The target is a DUF4468 domain-containing protein from Bacteroidales: MKVLVSVIFSLITISINAQFKATGTGLVSASDNKDYYVVEIQNQSASELYNSVNSFVVSSFKNPDAVANRIEGEMINIHGSYPNAFYVKKALGLSSPVNLDMNLIVRFKDGRIRFDAPIINRMYIPGTLNAKDMDYVFSGGMGKFVGETSLFDKKGKPKDKKMIEGLETFINALVNSIVDTAKGSSDDNW

The starting design is a 63-residue minibinder: MKDLARRLVEEFGESAAFFQIQSLLRNGGLSPRERRELAESLREAFAGSPQYDPDRFVRSAER

Computed backbone of the complex, before any changes:
Amino acid sequence: MKVLVSVIFSLITISINAQFKATGTGLVSASDNKDYYVVEIQNQSASELYNSVNSFVVSSFKNPDAVANRIEGEMINIHGSYPNAFYVKKALGLSSPVNLDMNLIVRFKDGRIRFDAPIINRMYIPGTLNAKDMDYVFSGGMGKFVGETSLFDKKGKPKDKKMIEGLETFINALVNSIVDTAKGSSDDNW
Amino acid sequence: MKDLARRLVEEFGESAAFFQIQSLLRNGGLSPRERRELAESLREAFAGSPQYDPDRFVRSAER
């Protein structure tokens, strides 16, 4: 079991293929830097694709209506608070949980799904005991003294690679699971 | 495979792990035994989750 677990961890880490990547201005499509990502799914109407993504929301979340706004057949906004969305590794093998509030807008047309680049409303490591939360922005943070630091410096260079990797892992795991659901529904056609 | 969900949560965090396991159960190429063990691991790791419903997901993935 340890060999299988290690192989699966390696495969998950290696196969984190960015539909989205982080930049100093926000999340963008990894392939072309646009602020949206499109996946084509043959022989499915906009309504069928909407129903598949809605099924993902209904089957995944305890309270789907609390985390989704819908325009029937056209759009689902998955607006969630994700406590412990990912871990960032600290010294000596300790990990800090990162909490994330975001909007992921999913749009539908015949034969394709569009994911708008996720909008991060808040990303933070919660304080423990008497410590303050540490908030993270893409760039232009006010400073660690006031509890707001940045993923990227003012020239757009990575400043916190571990946070960037964790964010990208989480975003792309979510997007991949949605796409897998929609593709699975297309293949099954019951 | 019985400990996999707990290990993924420890490595990647609760939300990332939940979505990674969803992809494994849908497209991971698992044997029937591996699927059952992973589904049980998911239920155990997320049993008290206020946010995620592992049972509803496992049922939807089997269809």

The site combines target helices with a neighboring stretch of strand and loop. From the binder's second helix, F19 reaches into a hydrophobic patch formed by target F56, F61, Y82, F170, A173 and L174. On one side, the binder backbone hydrogen-bonds to target N84, A85 and Y87. On the other, a binder loop and the fourth helix run along target V58 to K62. All structures and binding outcomes described here come from computation, and none has been measured.

## Variant 1: E14K

E14K leaves the modelled interaction essentially unchanged. At the start of the second helix, glutamate and lysine both rest against target N84 and bond to it through the backbone, which may explain why reversing the charge matters so little. Small gains around target P83 and N84 bring no clear benefit, and the starting design is kept.

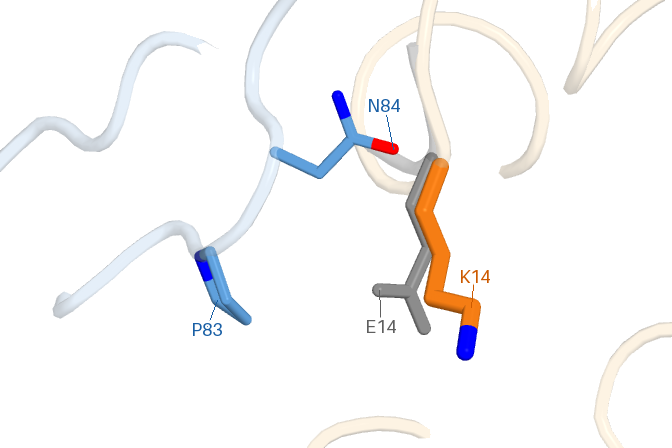
E14K beside target P83 and N84, with the old side chain in gray, the new one in orange and target residues in blue. Each close-up shows one of several predicted models, with close polar atoms joined by dashes; the text counts only contacts that most of the models share.

## Variant 2: K2W, G13V, L24F, Q51Y

Together, K2W, G13V, L24F and Q51Y are strongly disfavored by the calculation, which finds no reliable placement for the binder. Beforehand, binder K2 and L24 have no stable target contact, G13 skims target N84 to Y87, and loop residue Q51 bonds to the backbone of target K62 and S81. Valine may crowd the glycine's position, but the swaps cannot be judged separately.

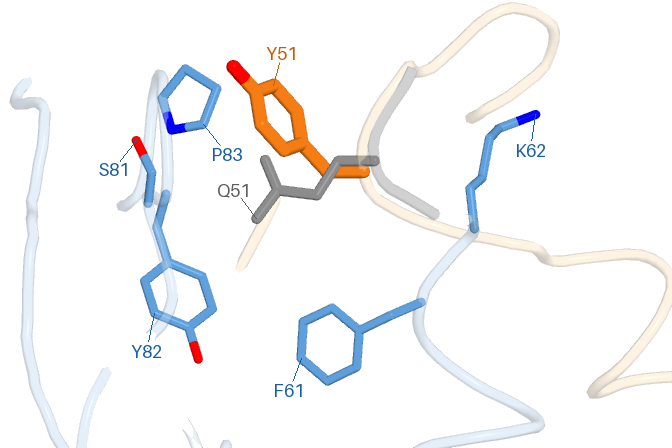
Q51Y with target F61, K62, S81, Y82 and P83.

## Variant 3: E10I, G13P, S15M, E37F

Combining E10I, G13P, S15M and E37F gives a much poorer predicted binder, with no dependable bound structure. In the starting design, the small S15 of the second helix fits against target Y82, A85 and F170. Methionine may be too large there, and proline may distort the preceding loop, though neither effect is isolated.

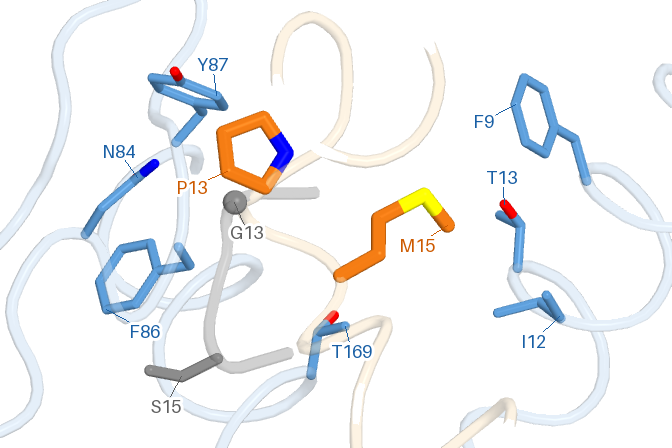
S15M and G13P, overlaid on the earlier design's pose, with target residues including N84, F86, Y87 and T169.

## Variant 4: Q22E

With Q22E alone, the modelled interaction gets much weaker. Glutamine, on the second helix, hydrogen-bonds to target S60 and S177, whereas the variant cannot be placed with confidence. Glutamate has nearly the same shape but lacks the amide's hydrogen-bond donor, and its charge is probably costly to shield from water between these serines.

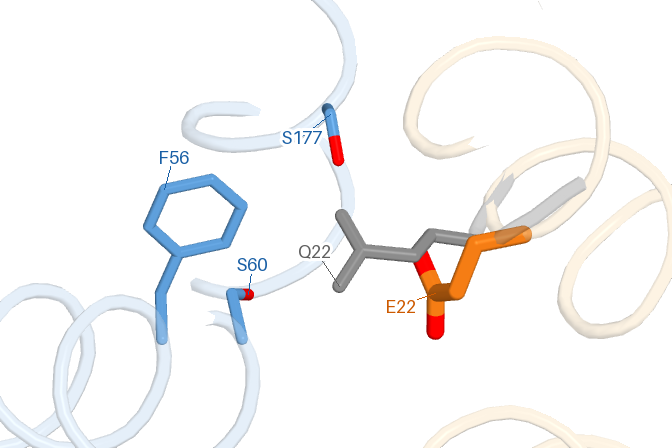
Q22E with target F56, S60 and S177.

## Variant 5: R56D

R56D is disfavored by the calculation. From the fourth helix, arginine reaches the backbone of target V58 and F61 and lies against V58 and S59. Aspartate retains only the contact with S59. The likely reason is that a short acidic side chain has neither the reach nor the donor groups to engage backbone carbonyls.

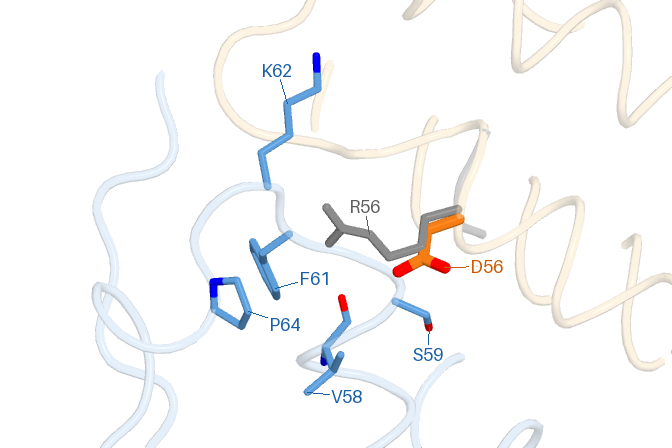
R56D with target V58, S59, F61, K62 and P64.

## Variant 6: S60T

The binder swap S60T yields a poorer predicted binder. Serine at this fourth-helix position only grazes target S59, and threonine sits more firmly against it. Elsewhere, however, binder S15 loses its packing with target Y82. The added methyl group may shift the binder enough to spoil a distant fit.

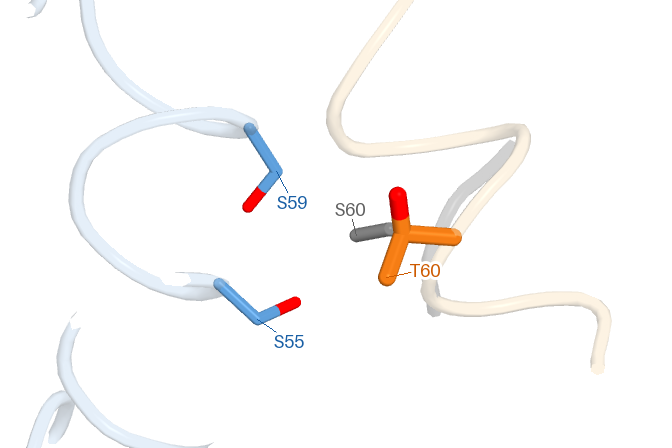
Binder S60T with target S55 and S59.

## Variant 7: L4I, R7A, R26S, R56K

The modelled interaction gets far weaker with L4I, R7A, R26S and R56K. Binder I4 gains contact with target V3 and V7, while position 7 still has no lasting partner. On the second helix, S26 touches target D180 but lacks arginine's packing and hydrogen bond with T181. Binder K56 keeps the bonds to the backbone of target V58 and F61, yet no longer packs against V58. Lost reach at either position could contribute.

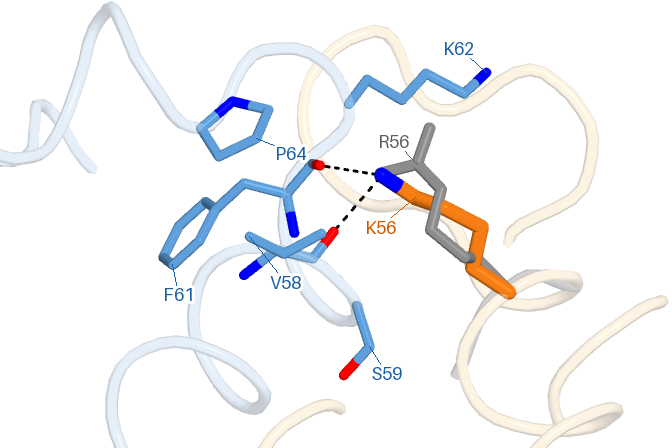
R56K with target V58, S59, F61, K62 and P64.

## Variant 8: Q51F

Q51F is favored by the calculation and replaces the starting design as the best design so far. This loop residue keeps its backbone bond to target K62 and gives up glutamine's bond to the backbone of S81. In exchange, the ring settles against target F61, V67, S81, Y82 and P83, and binder S15 gains a bond to the backbone of P83. Covering this largely nonpolar surface appears to be worth more than the polar contact it replaces.

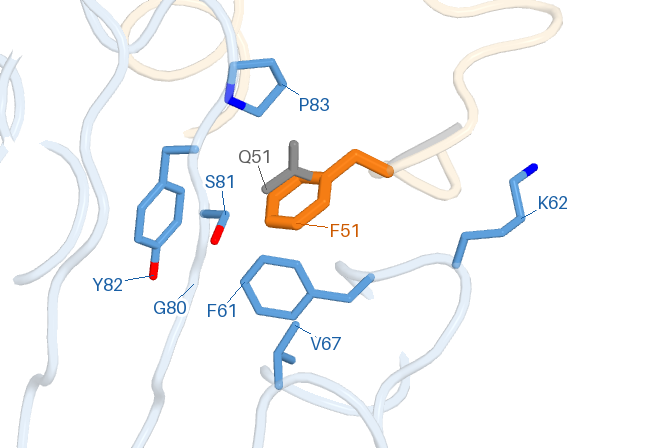
Q51F with target F61, K62, V67 and G80 to P83.

## Variant 9: R7K, F12Q, E34D, S49A

Adding R7K, F12Q, E34D and S49A to the Q51F design makes a far poorer predicted binder. At the end of the first helix, Q12 keeps the backbone bond to target Y87 but meets target F9 instead of L11. Binder K7 picks up target V5, D34 loses target V3, and position 49 remains marginal. Binder A16 also parts from target F170, suggesting a disturbed central fit, although the contacts do not single out a cause.

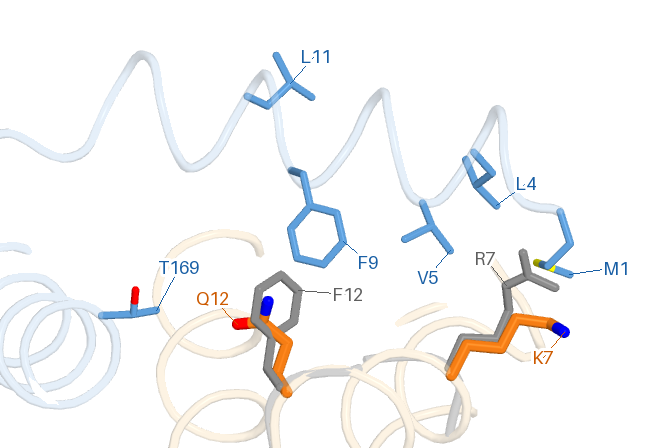
F12Q and R7K with target M1, L4, V5, F9, L11 and T169.

## Variant 10: F19L

F19L makes the modelled interaction much weaker. Leucine still meets target F56, F170, A173 and L174, but no longer reaches F61 and Y82. Binder S15 also loses target Y82, and binder F12 loses its backbone bond to target Y87. Hydrophobicity alone seems insufficient: the longer, flat ring probably spans the patch and helps seat its neighbors.

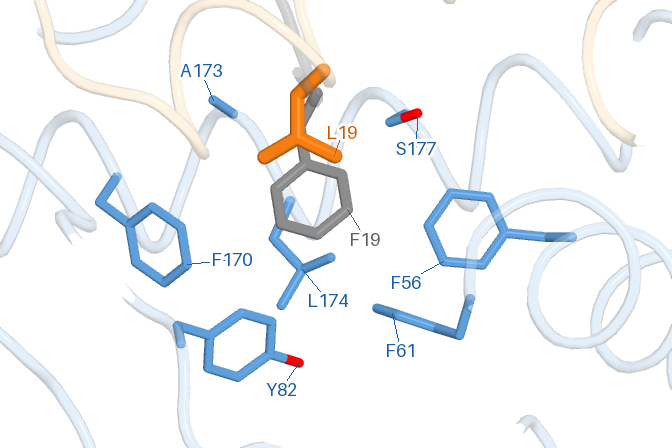
F19L with target F56, F61, Y82, F170, A173, L174 and S177.

## Variant 11: G13P

On its own, G13P is heavily disfavored. Neither glycine nor proline makes much contact from this loop position, but the flanking residues suffer. Binder F12 loses its backbone bond to target Y87, and binder E14 loses its bond and packing with target N84. Glycine probably permits a backbone shape that aligns both neighbors with the target.

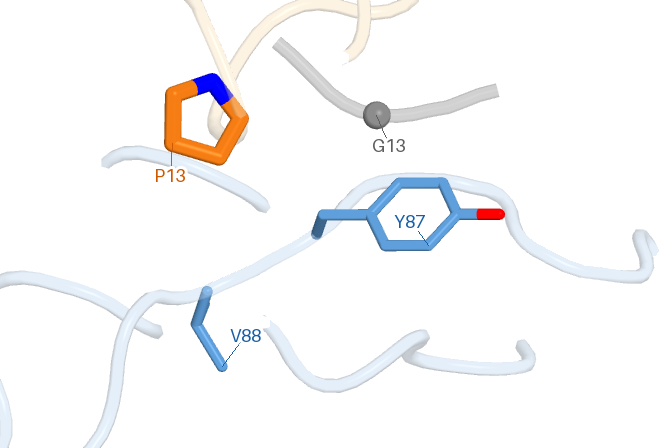
G13P, with the old binder overlaid on the new pose, near target Y87 and V88.

## Variant 12: E11D, E14F, F19L, G28N

E11D, E14F, F19L and G28N produce a much poorer predicted binder whose position on the target is uncertain. In the best design so far, E11 and G28 make only glancing contact, while E14 lies against target N84. F19L is damaging alone and could account for the result, leaving the other swaps unresolved.

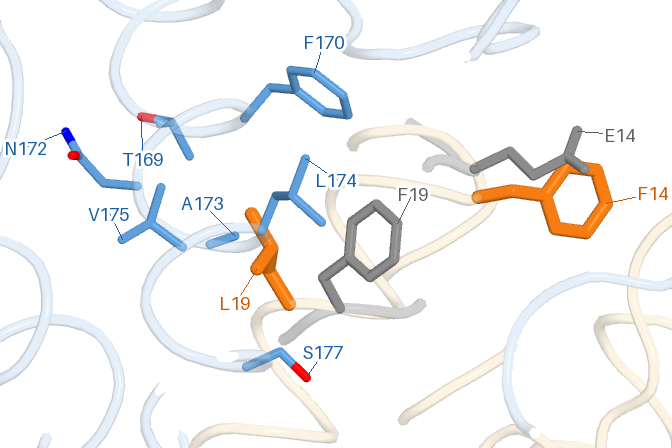
F19L and E14F, overlaid on the earlier design's pose, with target residues including F170, A173, L174 and S177.

## Variant 13: F12H, Q20M, Y52F, F57Y

With F12H, Q20M, Y52F and F57Y, the modelled interaction gets stronger, and these swaps join Q51F in the best design so far. Binder positions 12 and 20 both release target L11. H12 preserves the backbone bond to target Y87, and M20 lightly brushes target T169 and A173. In the binder loop, F52 rests on target F61 as tyrosine does, while Y57 on the fourth helix adds packing to its backbone bond with target S59.

Elsewhere, binder E11 regains a salt bridge to target K89, and binder S23 and S60 form hydrogen bonds with target S177 and S59, respectively. Bonds from binder R26 and N27 to target T181 and D180 are lost. The benefit may come from this overall readjustment and cannot be assigned to any one swap.

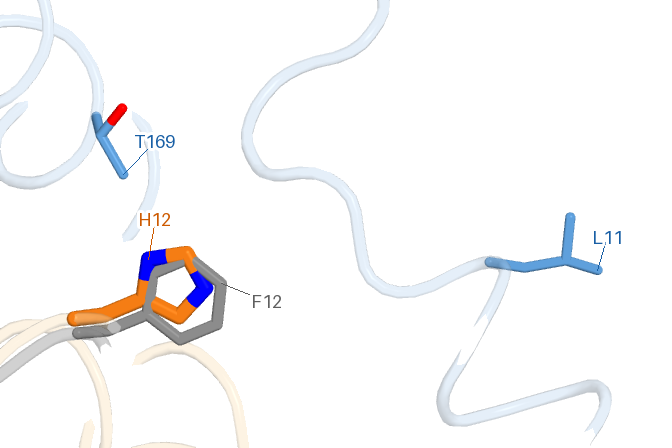
F12H with target L11 and T169.

## Variant 14: G13A, E14D, F19V, S60A

The calculation strongly disfavors G13A, E14D, F19V and S60A together and offers no trustworthy complex. Valine is smaller than leucine, so it probably covers even less of the target's hydrophobic patch. Alanine also restricts the glycine loop and, at binder position 60, removes the hydroxyl that bonds to target S59. The share of each is unknown.

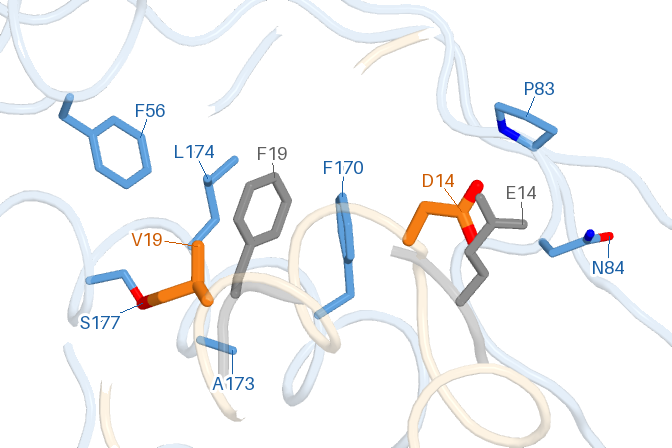
F19V and E14D with target residues including F56, P83, N84, F170 and L174.

## Variant 15: R63E

R63E is neither favored nor disfavored, and is not carried forward. The binder's terminal arginine has no persistent partner in the best design so far, and glutamate only just reaches target D188. Such a peripheral position appears to accept either charge.

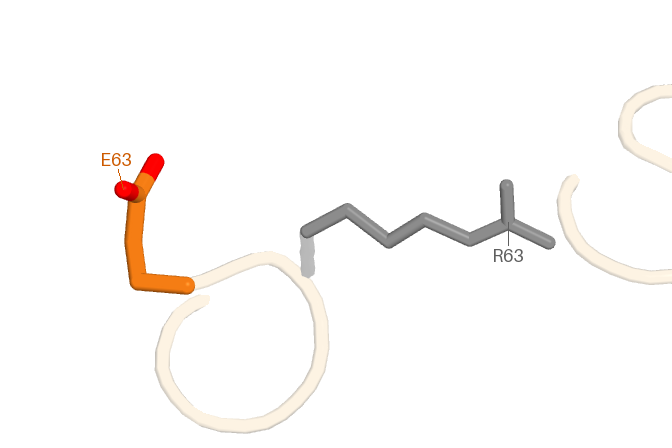
R63E, with the old binder overlaid on the new pose and no target residue near enough to draw.

## Variant 16: Q22E, P32R, F51Y, Y57F

Q22E, P32R, F51Y and Y57F make a poorer predicted binder. Binder Y51 gains a bond to the backbone of target S81 but loses contact with P83. Binder F57 keeps its backbone bond to target S59 without the packing, binder S60 loses its bond to that serine, and R32 stays off the interface. Bonds from binder R26 and N27 return.

Here E22 retains the hydrogen bonds to target S60 and S177. Any penalty from glutamate may therefore lie in burying its charge, even when those bonds form.

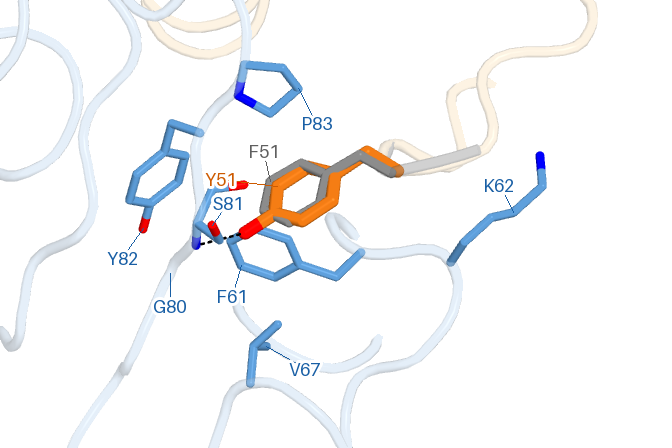
F51Y with target F61, K62, V67 and G80 to P83.

## Variant 17: F19Y, L25N, P50E, D53E

After F19Y, L25N, P50E and D53E, the modelled interaction is far weaker and no convincing binding mode emerges. Tyrosine would bring a hydroxyl into the target's hydrophobic patch. The swaps at binder positions 50 and 53 could also unsettle the loop beside target S60 and K62, while L25 has no regular target contact to lose. These possibilities remain unseparated.

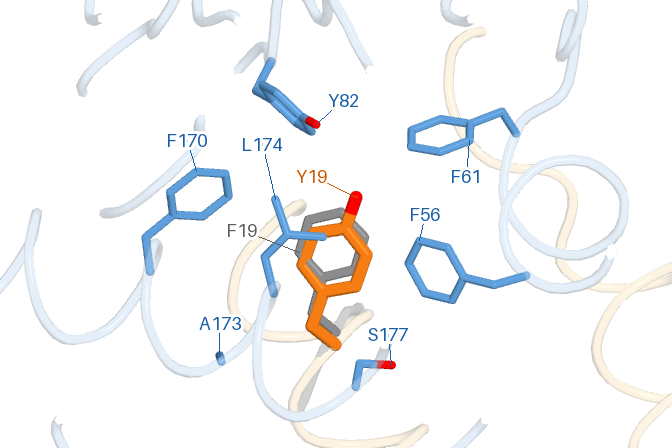
F19Y with target F56, F61, Y82, F170, A173, L174 and S177.

## Variant 18: R7Y, L25R, R33K, R56Y

The set R7Y, L25R, R33K and R56Y is sharply disfavored by the calculation. Of these positions, only 56 consistently contacts the target. Tyrosine stays against target S59 but lacks arginine's bonds to the backbone of V58, F61 and K62. Despite some new contacts elsewhere, binder Q22 and S23 lose their bonds to target S177, and binder Y57 loses its backbone pairing with target S59. R56Y is a plausible cause, though the other swaps could act through the binder's fold.

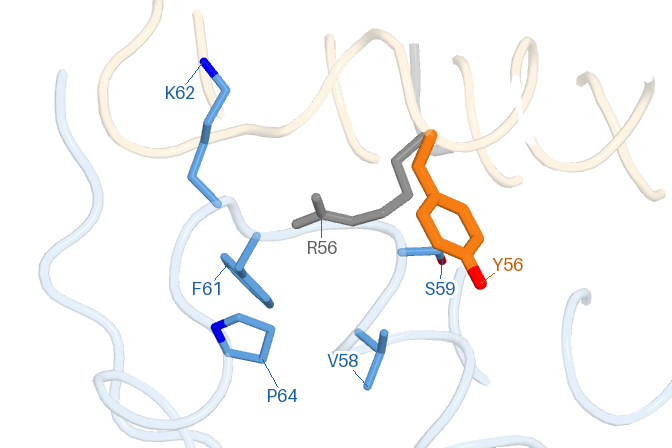
R56Y with target V58, S59, F61, K62 and P64.

## What the target favors

The best design overall is variant 13, a better predicted binder than the start, with a confidently modelled interface. It carries F12H, Q20M, Q51F, Y52F and F57Y: MKDLARRLVEEHGESAAFFMIQSLLRNGGLSPRERRELAESLREAFAGSPFFDPDRYVRSAER

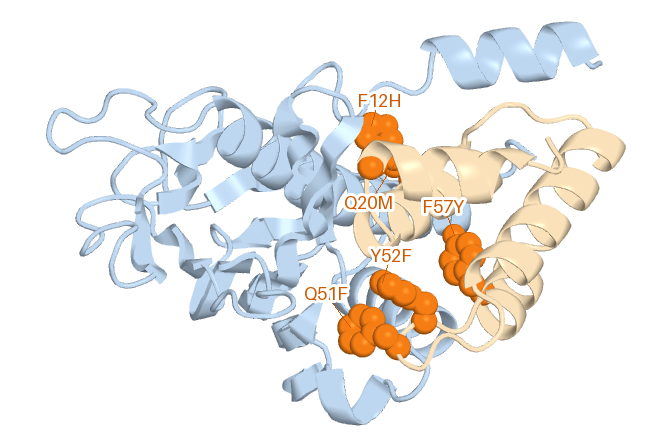
The final complex, with the target in pale blue, the binder in pale orange and side chains that differ from the start as orange spheres.

The predictions favor phenylalanine at binder positions 19 and 51, where both rings meet target F61 and Y82. F19 spans the central hydrophobic patch, and F51 extends the coverage to target V67 and P83. Single swaps support both choices. Variants with tyrosine at either position are disfavored, though always alongside other changes.

Around these rings, the calculation prefers neutral glutamine at binder position 22, between target S60 and S177, and a long hydrogen-bond donor, arginine, at 56, facing the target backbone around V58 to K62. It also favors glycine at 13, whose neighbors bond to target N84 and Y87, and serine over threonine at binder position 60. Binder H12, M20, F52 and Y57 are supported only as a group.

By these predictions, the changes to avoid are a smaller side chain at binder position 19, proline at 13 and an acidic residue at 22 or 56. Positions 14 and 63 tolerate a reversal of charge with little effect on predicted binding.